Designing a minibinder for a PD(D/E)XK endonuclease domain

How can a small protein hold on to a surface that mixes exposed backbone groups, nonpolar side chains and acidic residues? Polar groups that give up water need new partners, while nonpolar ones need neighbors of a matching shape. This site, on a PD(D/E)XK endonuclease domain-containing protein from Pseudomonadota, poses both problems to a 65-residue minibinder. All structures and outcomes here are computed, and none has been tested experimentally.

Target sequence: MPVKNSCPKSQSLQHYKNISYETLAASWLLNDGWDVFMPMIDHGLKTDFVISDGDTFYRIQVKSILSEDENTVVENKWGNASIDYVIYFSRTGNWGYITPPFKQNKKRLNSTGHIRFHQHPKNFVKAFNLV

Starting binder: SLFVFLRSEALYEDLLRVMQGLVNVEHEAKGGVYTLILIPREGMSDREFMEVFAEVYRIAERHMR

In the starting model, the binder's first strand pairs with the target backbone at V36 and M38, and its second helix lies over target F37, P39, I41, V50 and F57. Each candidate makes replacements in the best binder so far, called the reference, and they are carried forward only if it scores above that reference.

What follows from S8R, in the loop after the binder's first strand? Predicted binding is essentially unchanged. Serine only grazes target D35, whereas arginine forms a salt bridge with it. An ion pair near solvent may gain little more than it pays to shed water, and the starting design remains the reference.

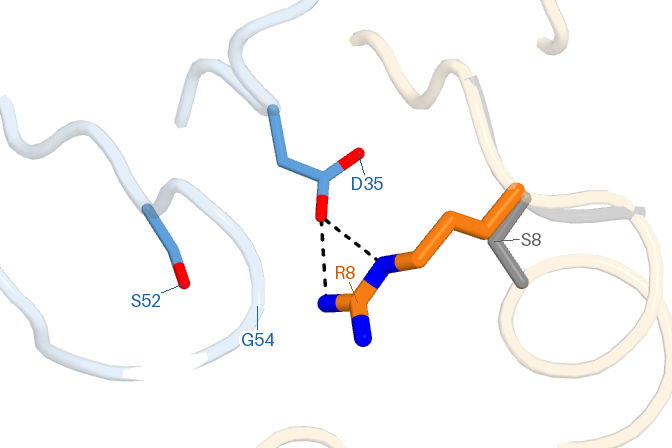
S8R, with the old side chain in gray, the new in orange, and target D35, S52 and G54 in blue. Only one of the repeated predictions is pictured each time, with dashes for its possible hydrogen bonds; the text follows the consensus of the predictions, so the two can differ.

How does V4Y fare in the first strand? Predicted affinity falls. Valine rests against target F37, and with tyrosine the model finds no reliable placement for the binder. Aromatic rings can pair well, but this one may simply lack room.

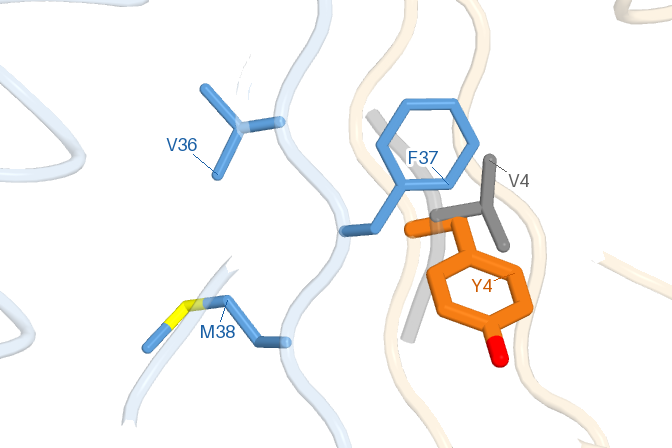
V4Y beside target V36, F37 and M38.

And V56Y, on the second helix? It is computed to be unfavorable. This valine also meets target F37, and the candidate's binding mode is uncertain. Crowding between helix and target is a plausible cause, though there are no dependable new contacts to confirm it.

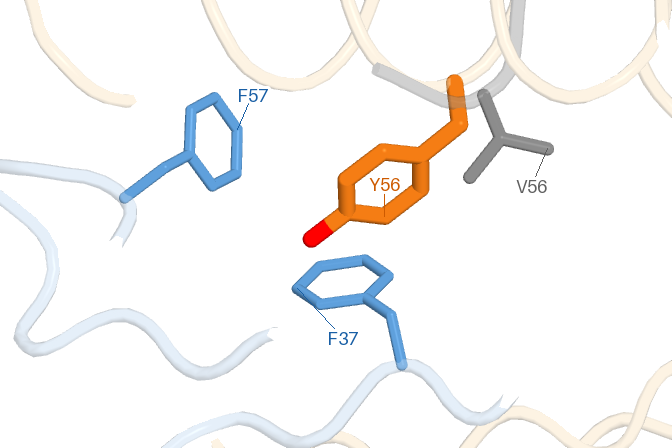
V56Y laid onto the earlier design's pose, with target F37 and F57.

What does F5N do to the first strand? Predicted binding is reduced. The phenylalanine side chain lies against target L30 and V36 while its backbone hydrogen-bonds to that same valine. Asparagine could in principle keep the backbone bond, yet no well-defined complex emerges, suggesting that the nonpolar cover helps hold the strand in place.

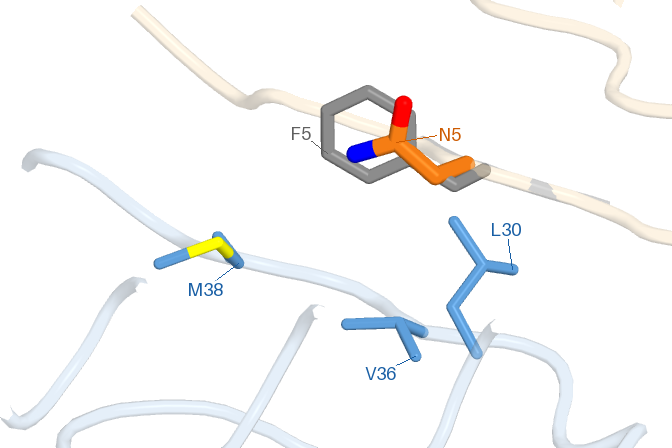
F5N with target L30, V36 and M38.

What happens when a strand and a loop replacement are combined in V4L+S8R? The pair is predicted to be neutral and is not kept. Leucine meets target F37 as valine does, and arginine again turns a glancing contact with target D35 into a salt bridge. Since S8R alone makes little difference, leucine appears tolerated in this setting, although the two replacements could be offsetting each other.

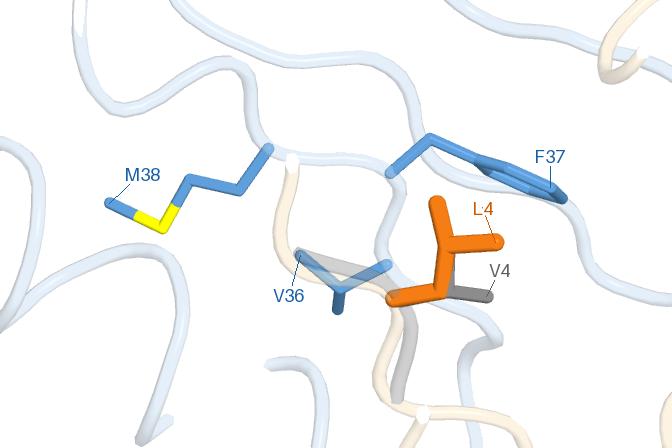
V4L with target V36, F37 and M38.

Along the same strand, what is the effect of F3R? The candidate scores below the reference. Binder F3 pairs its backbone with target M38 and leans on target M40, while the arginine variant cannot be placed with confidence. A charged group is probably a poor substitute for a ring beside methionine.

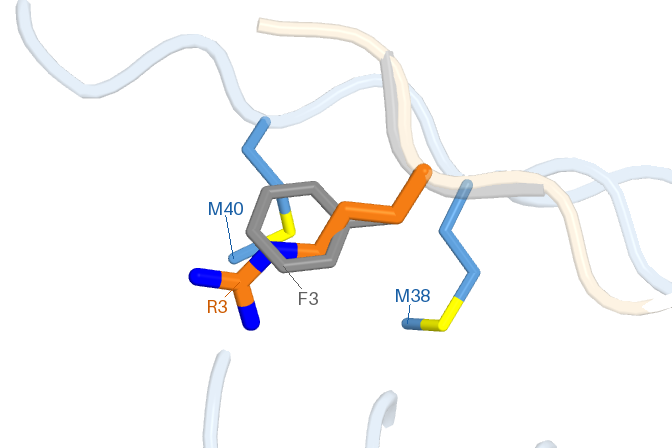
F3R beside target M38 and M40.

How does L2M+R7H, with a replacement at each end of the first strand, compare? Predicted affinity rises sharply, and this candidate becomes the reference. Leucine at position 2 touches target M38 and P39, whereas methionine lies against F37 and P39. In the loop, arginine hydrogen-bonds to the backbone of target L30, touches G33 and bonds to D35 through its own backbone. Histidine keeps all of this, adds a hydrogen bond to the backbone of target W34, and nestles against L30 and W34.

Elsewhere, binder F53 gains contact with target I41, while binder V33 loses its contact with target L30. A compact ring that can both donate and accept hydrogen bonds may suit this target loop better than a long, mobile arginine. The two replacements arrive together, however, so neither can be given the credit alone.

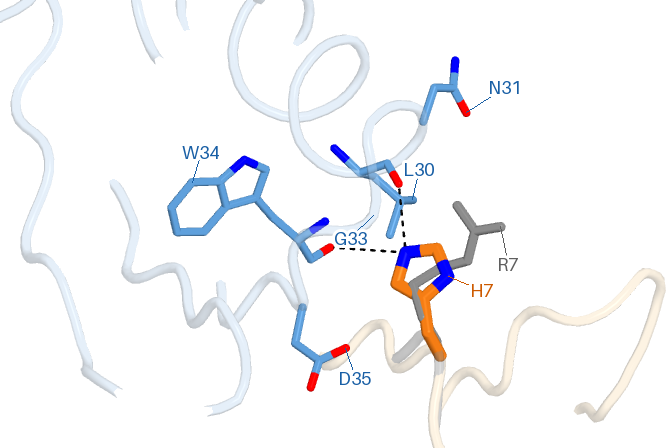
R7H with target L30, N31, G33, W34 and D35.

What comes of A60G, in the second helix? It is predicted to be strongly deleterious. In the reference, the alanine methyl group sits against target F37 and F57, and without it the model settles on no trustworthy complex. Glycine removes that nonpolar contact and also tends to destabilize helices, so either effect could contribute.

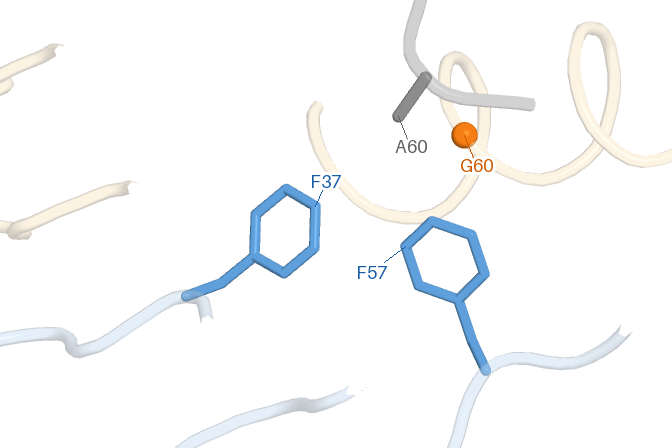
A60G beside target F37 and F57.

Where does F5I stand against the reference? It scores far below it. Isoleucine preserves the backbone hydrogen bond with target V36 and still reaches target L30, but it loses the side-chain contact that phenylalanine makes with V36. Being nonpolar and well suited to a strand is apparently not enough here, and the reach and flat face of the ring seem to matter.

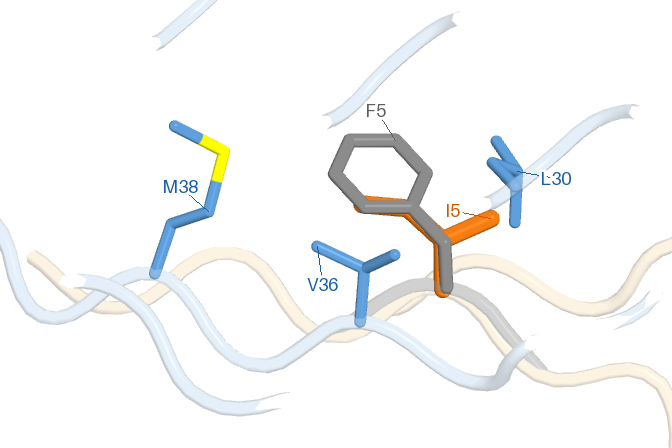
F5I with target L30, V36 and M38.

What about V33I, in the binder's third strand? Predicted binding is improved, and the reference now carries L2M+R7H+V33I. Valine has no steady contact with the target, while isoleucine, one carbon larger, just brushes target L30. So faint a contact hardly explains the gain, and better packing within the binder may play a part.

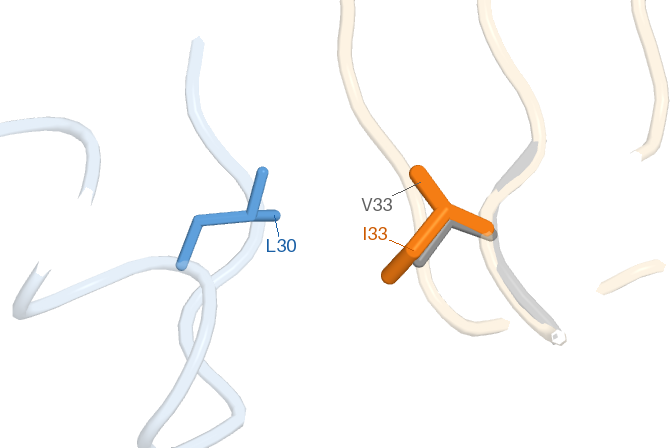
V33I beside target L30.

How does the binder respond to F3L+H7R? The combination is computed to be unfavorable. Leucine, like phenylalanine, pairs its backbone with target M38 and rests on M40. Arginine at position 7 keeps the hydrogen bonds to target L30 and D35 and the contact with G33, but gives up histidine's bond to the W34 backbone and its close fit against L30, W34 and D35. The visible losses are in the loop, although the smaller side chain at position 3 may share the cost.

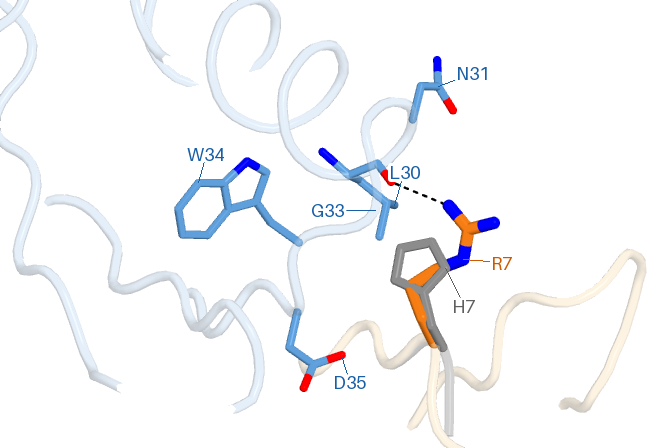
H7R with target L30, N31, G33, W34 and D35.

What if position 3 changes alone, as in F3V? Predicted affinity falls. Valine retains both the backbone pairing with target M38 and a contact with M40, so the identity of the partners does not explain the result. Aromatic rings often interact well with methionine sulfur, and a small branched side chain probably covers target M40 less fully.

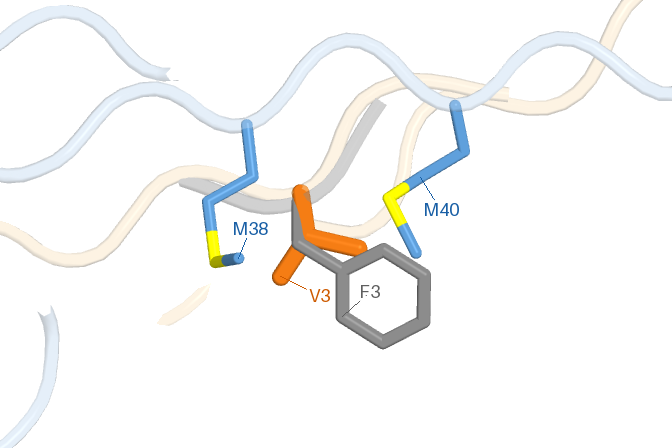
F3V beside target M38 and M40.

What is the result of F5Y+L11F, which alters the first strand and the first helix? Predicted binding is reduced. Tyrosine keeps phenylalanine's contacts with target L30 and V36, including the backbone bond. At position 11, a marginal contact with target D35 gives way to a ring lying against target F37, while binder F53 loses touch with target I41. The added hydroxyl may be costly to bury, or the bulkier helix residue may shift the binder, and this candidate cannot separate the two.

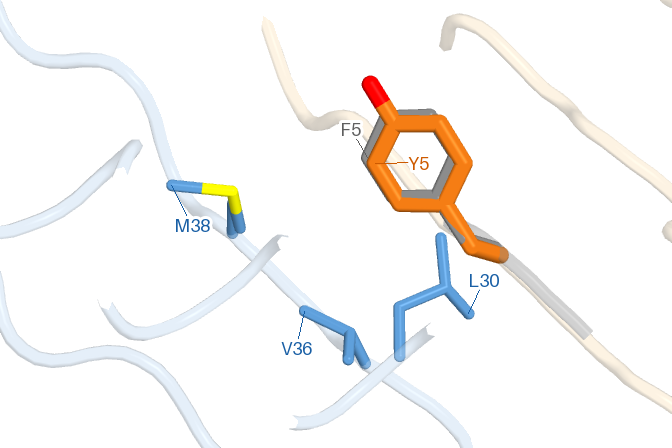
F5Y with target L30, V36 and M38.

Near the binder's C terminus, how does M64K fare? It is computed to be highly unfavorable. Methionine lies along target G54, D55, T56 and F57, whereas lysine touches only D55 and forms no salt bridge with it. Two other contacts also disappear, those of binder F53 with target I41 and of binder A60 with target F37. Despite its aspartate, this target loop seems to act mainly as a surface to pack against, one that may help seat the whole second helix.

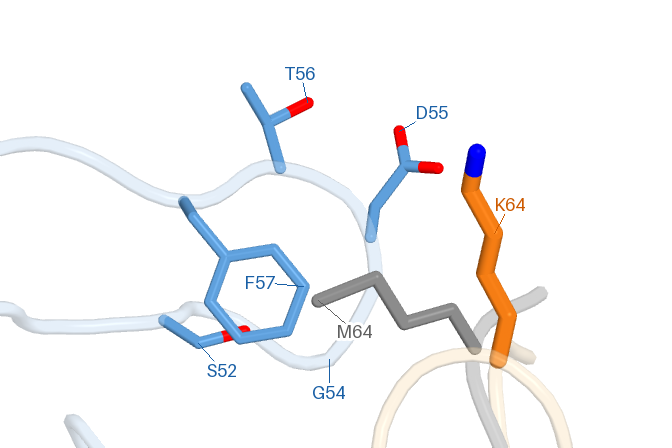
M64K with target S52, G54, D55, T56 and F57.

What does V4L do on its own in the current reference? Predicted affinity falls steeply. Leucine still meets target F37, but binder M2 loses its contact with that ring, and binder R65 loses a backbone hydrogen bond with target G54. The same replacement is predicted to be neutral alongside S8R in the starting design, so context appears to matter. One possibility is that, with binder M2 also reaching target F37, there is no longer room for the extra carbon.

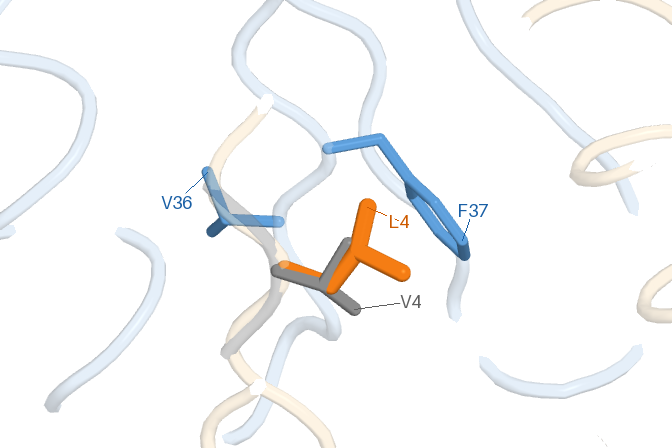
V4L beside target V36 and F37.

How do two nonpolar exchanges, F5M+M64L, turn out? Together they are predicted to be deleterious. Methionine at position 5 keeps the contacts with target L30 and V36, along with the backbone bond, and adds M38. Leucine at position 64 keeps target G54, D55 and F57 but misses T56, and binder Y57 parts from target F57. A looser fit at this loop or the loss of a rigid ring on the strand could each be responsible.

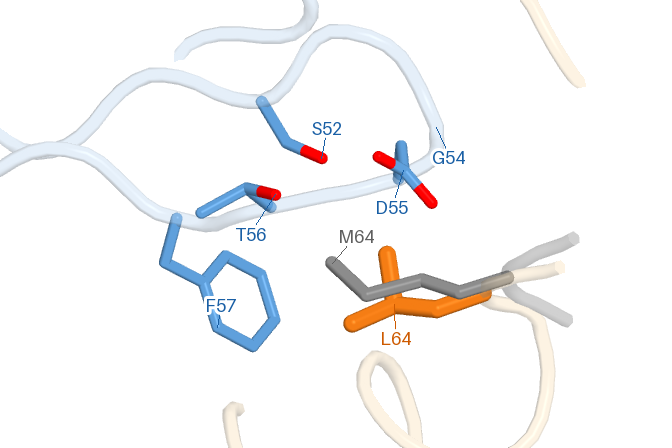
M64L with target S52, G54, D55, T56 and F57.

What follows from F53Q, on the second helix? It is predicted to be beneficial and joins the reference. Phenylalanine rests on target P39 and I41, while glutamine trades that packing for a hydrogen bond to the backbone of I41. Nonpolar residues still have polar backbones, and satisfying this one seems to be worth more than the ring's contacts.

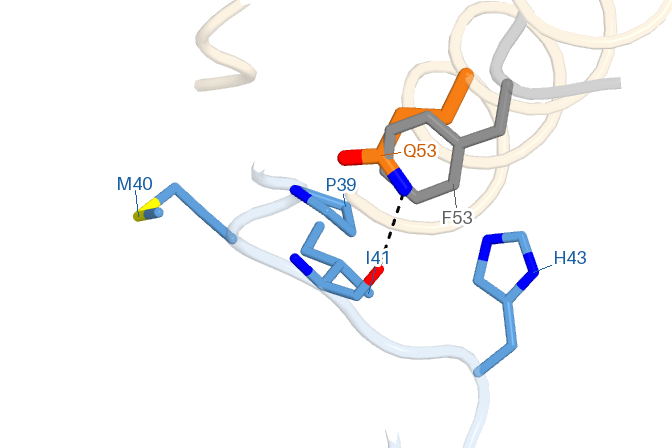
F53Q with target P39, M40, I41 and H43.

And how does M64R compare with that reference? It scores below it. Arginine hydrogen-bonds to the backbone of target D55 and still touches F57, but lacks methionine's packing along G54, D55 and T56. As with lysine, a positive charge near the aspartate does not appear to make up for the loss of a broad, uncharged contact.

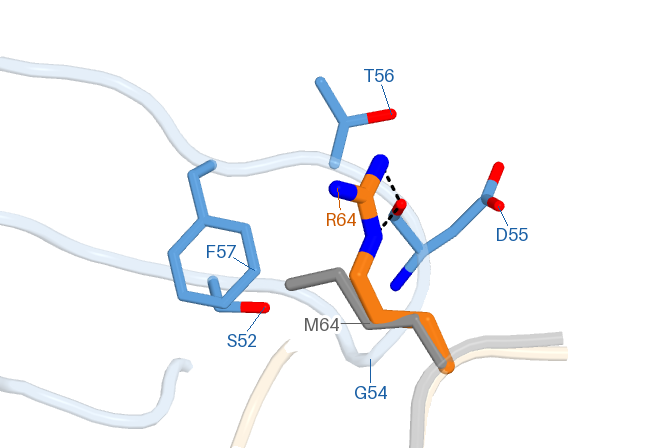
M64R with target S52, G54, D55, T56 and F57.

The best design of the series carries L2M+R7H+V33I+F53Q. It scores far above the starting binder, and its interface is predicted with confidence.

Final binder: SMFVFLHSEALYEDLLRVMQGLVNVEHEAKGGIYTLILIPREGMSDREFMEVQAEVYRIAERHMR

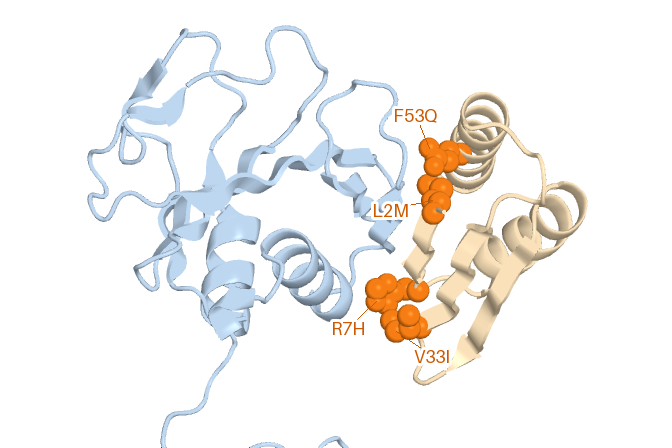
The final complex, with the target in pale blue, the binder in pale orange, and the side chains that differ from the start as orange spheres.

For this target, the predictions favor a binder whose N-terminal segment pairs with the target backbone at V36, M38 and M40 and covers the neighboring side chains. Phenylalanine is preferred at binder position 3, against target M40, and at position 5, against target L30 and V36. Methionine at position 2 and histidine at position 7 are favored as a pair, the first reaching target F37 and P39 and the second hydrogen-bonding into the target stretch from L30 to D35. Isoleucine is preferred to valine at binder position 33, close to target L30.

Around target F37 and F57, the predictions favor small nonpolar side chains, with valine at binder positions 4 and 56 and alanine at 60. Binder L6 and Y57 also pack here, although neither is varied. Position 53 does better with a glutamine that can reach the backbone of target I41, and position 64 does best with a methionine spanning target G54 to F57. The computed results argue against extra bulk at positions 4 and 56, glycine at 60, loss of the rings at 3 and 5, and positive charge at 64, and they show no clear benefit from a salt bridge between position 8 and target D35.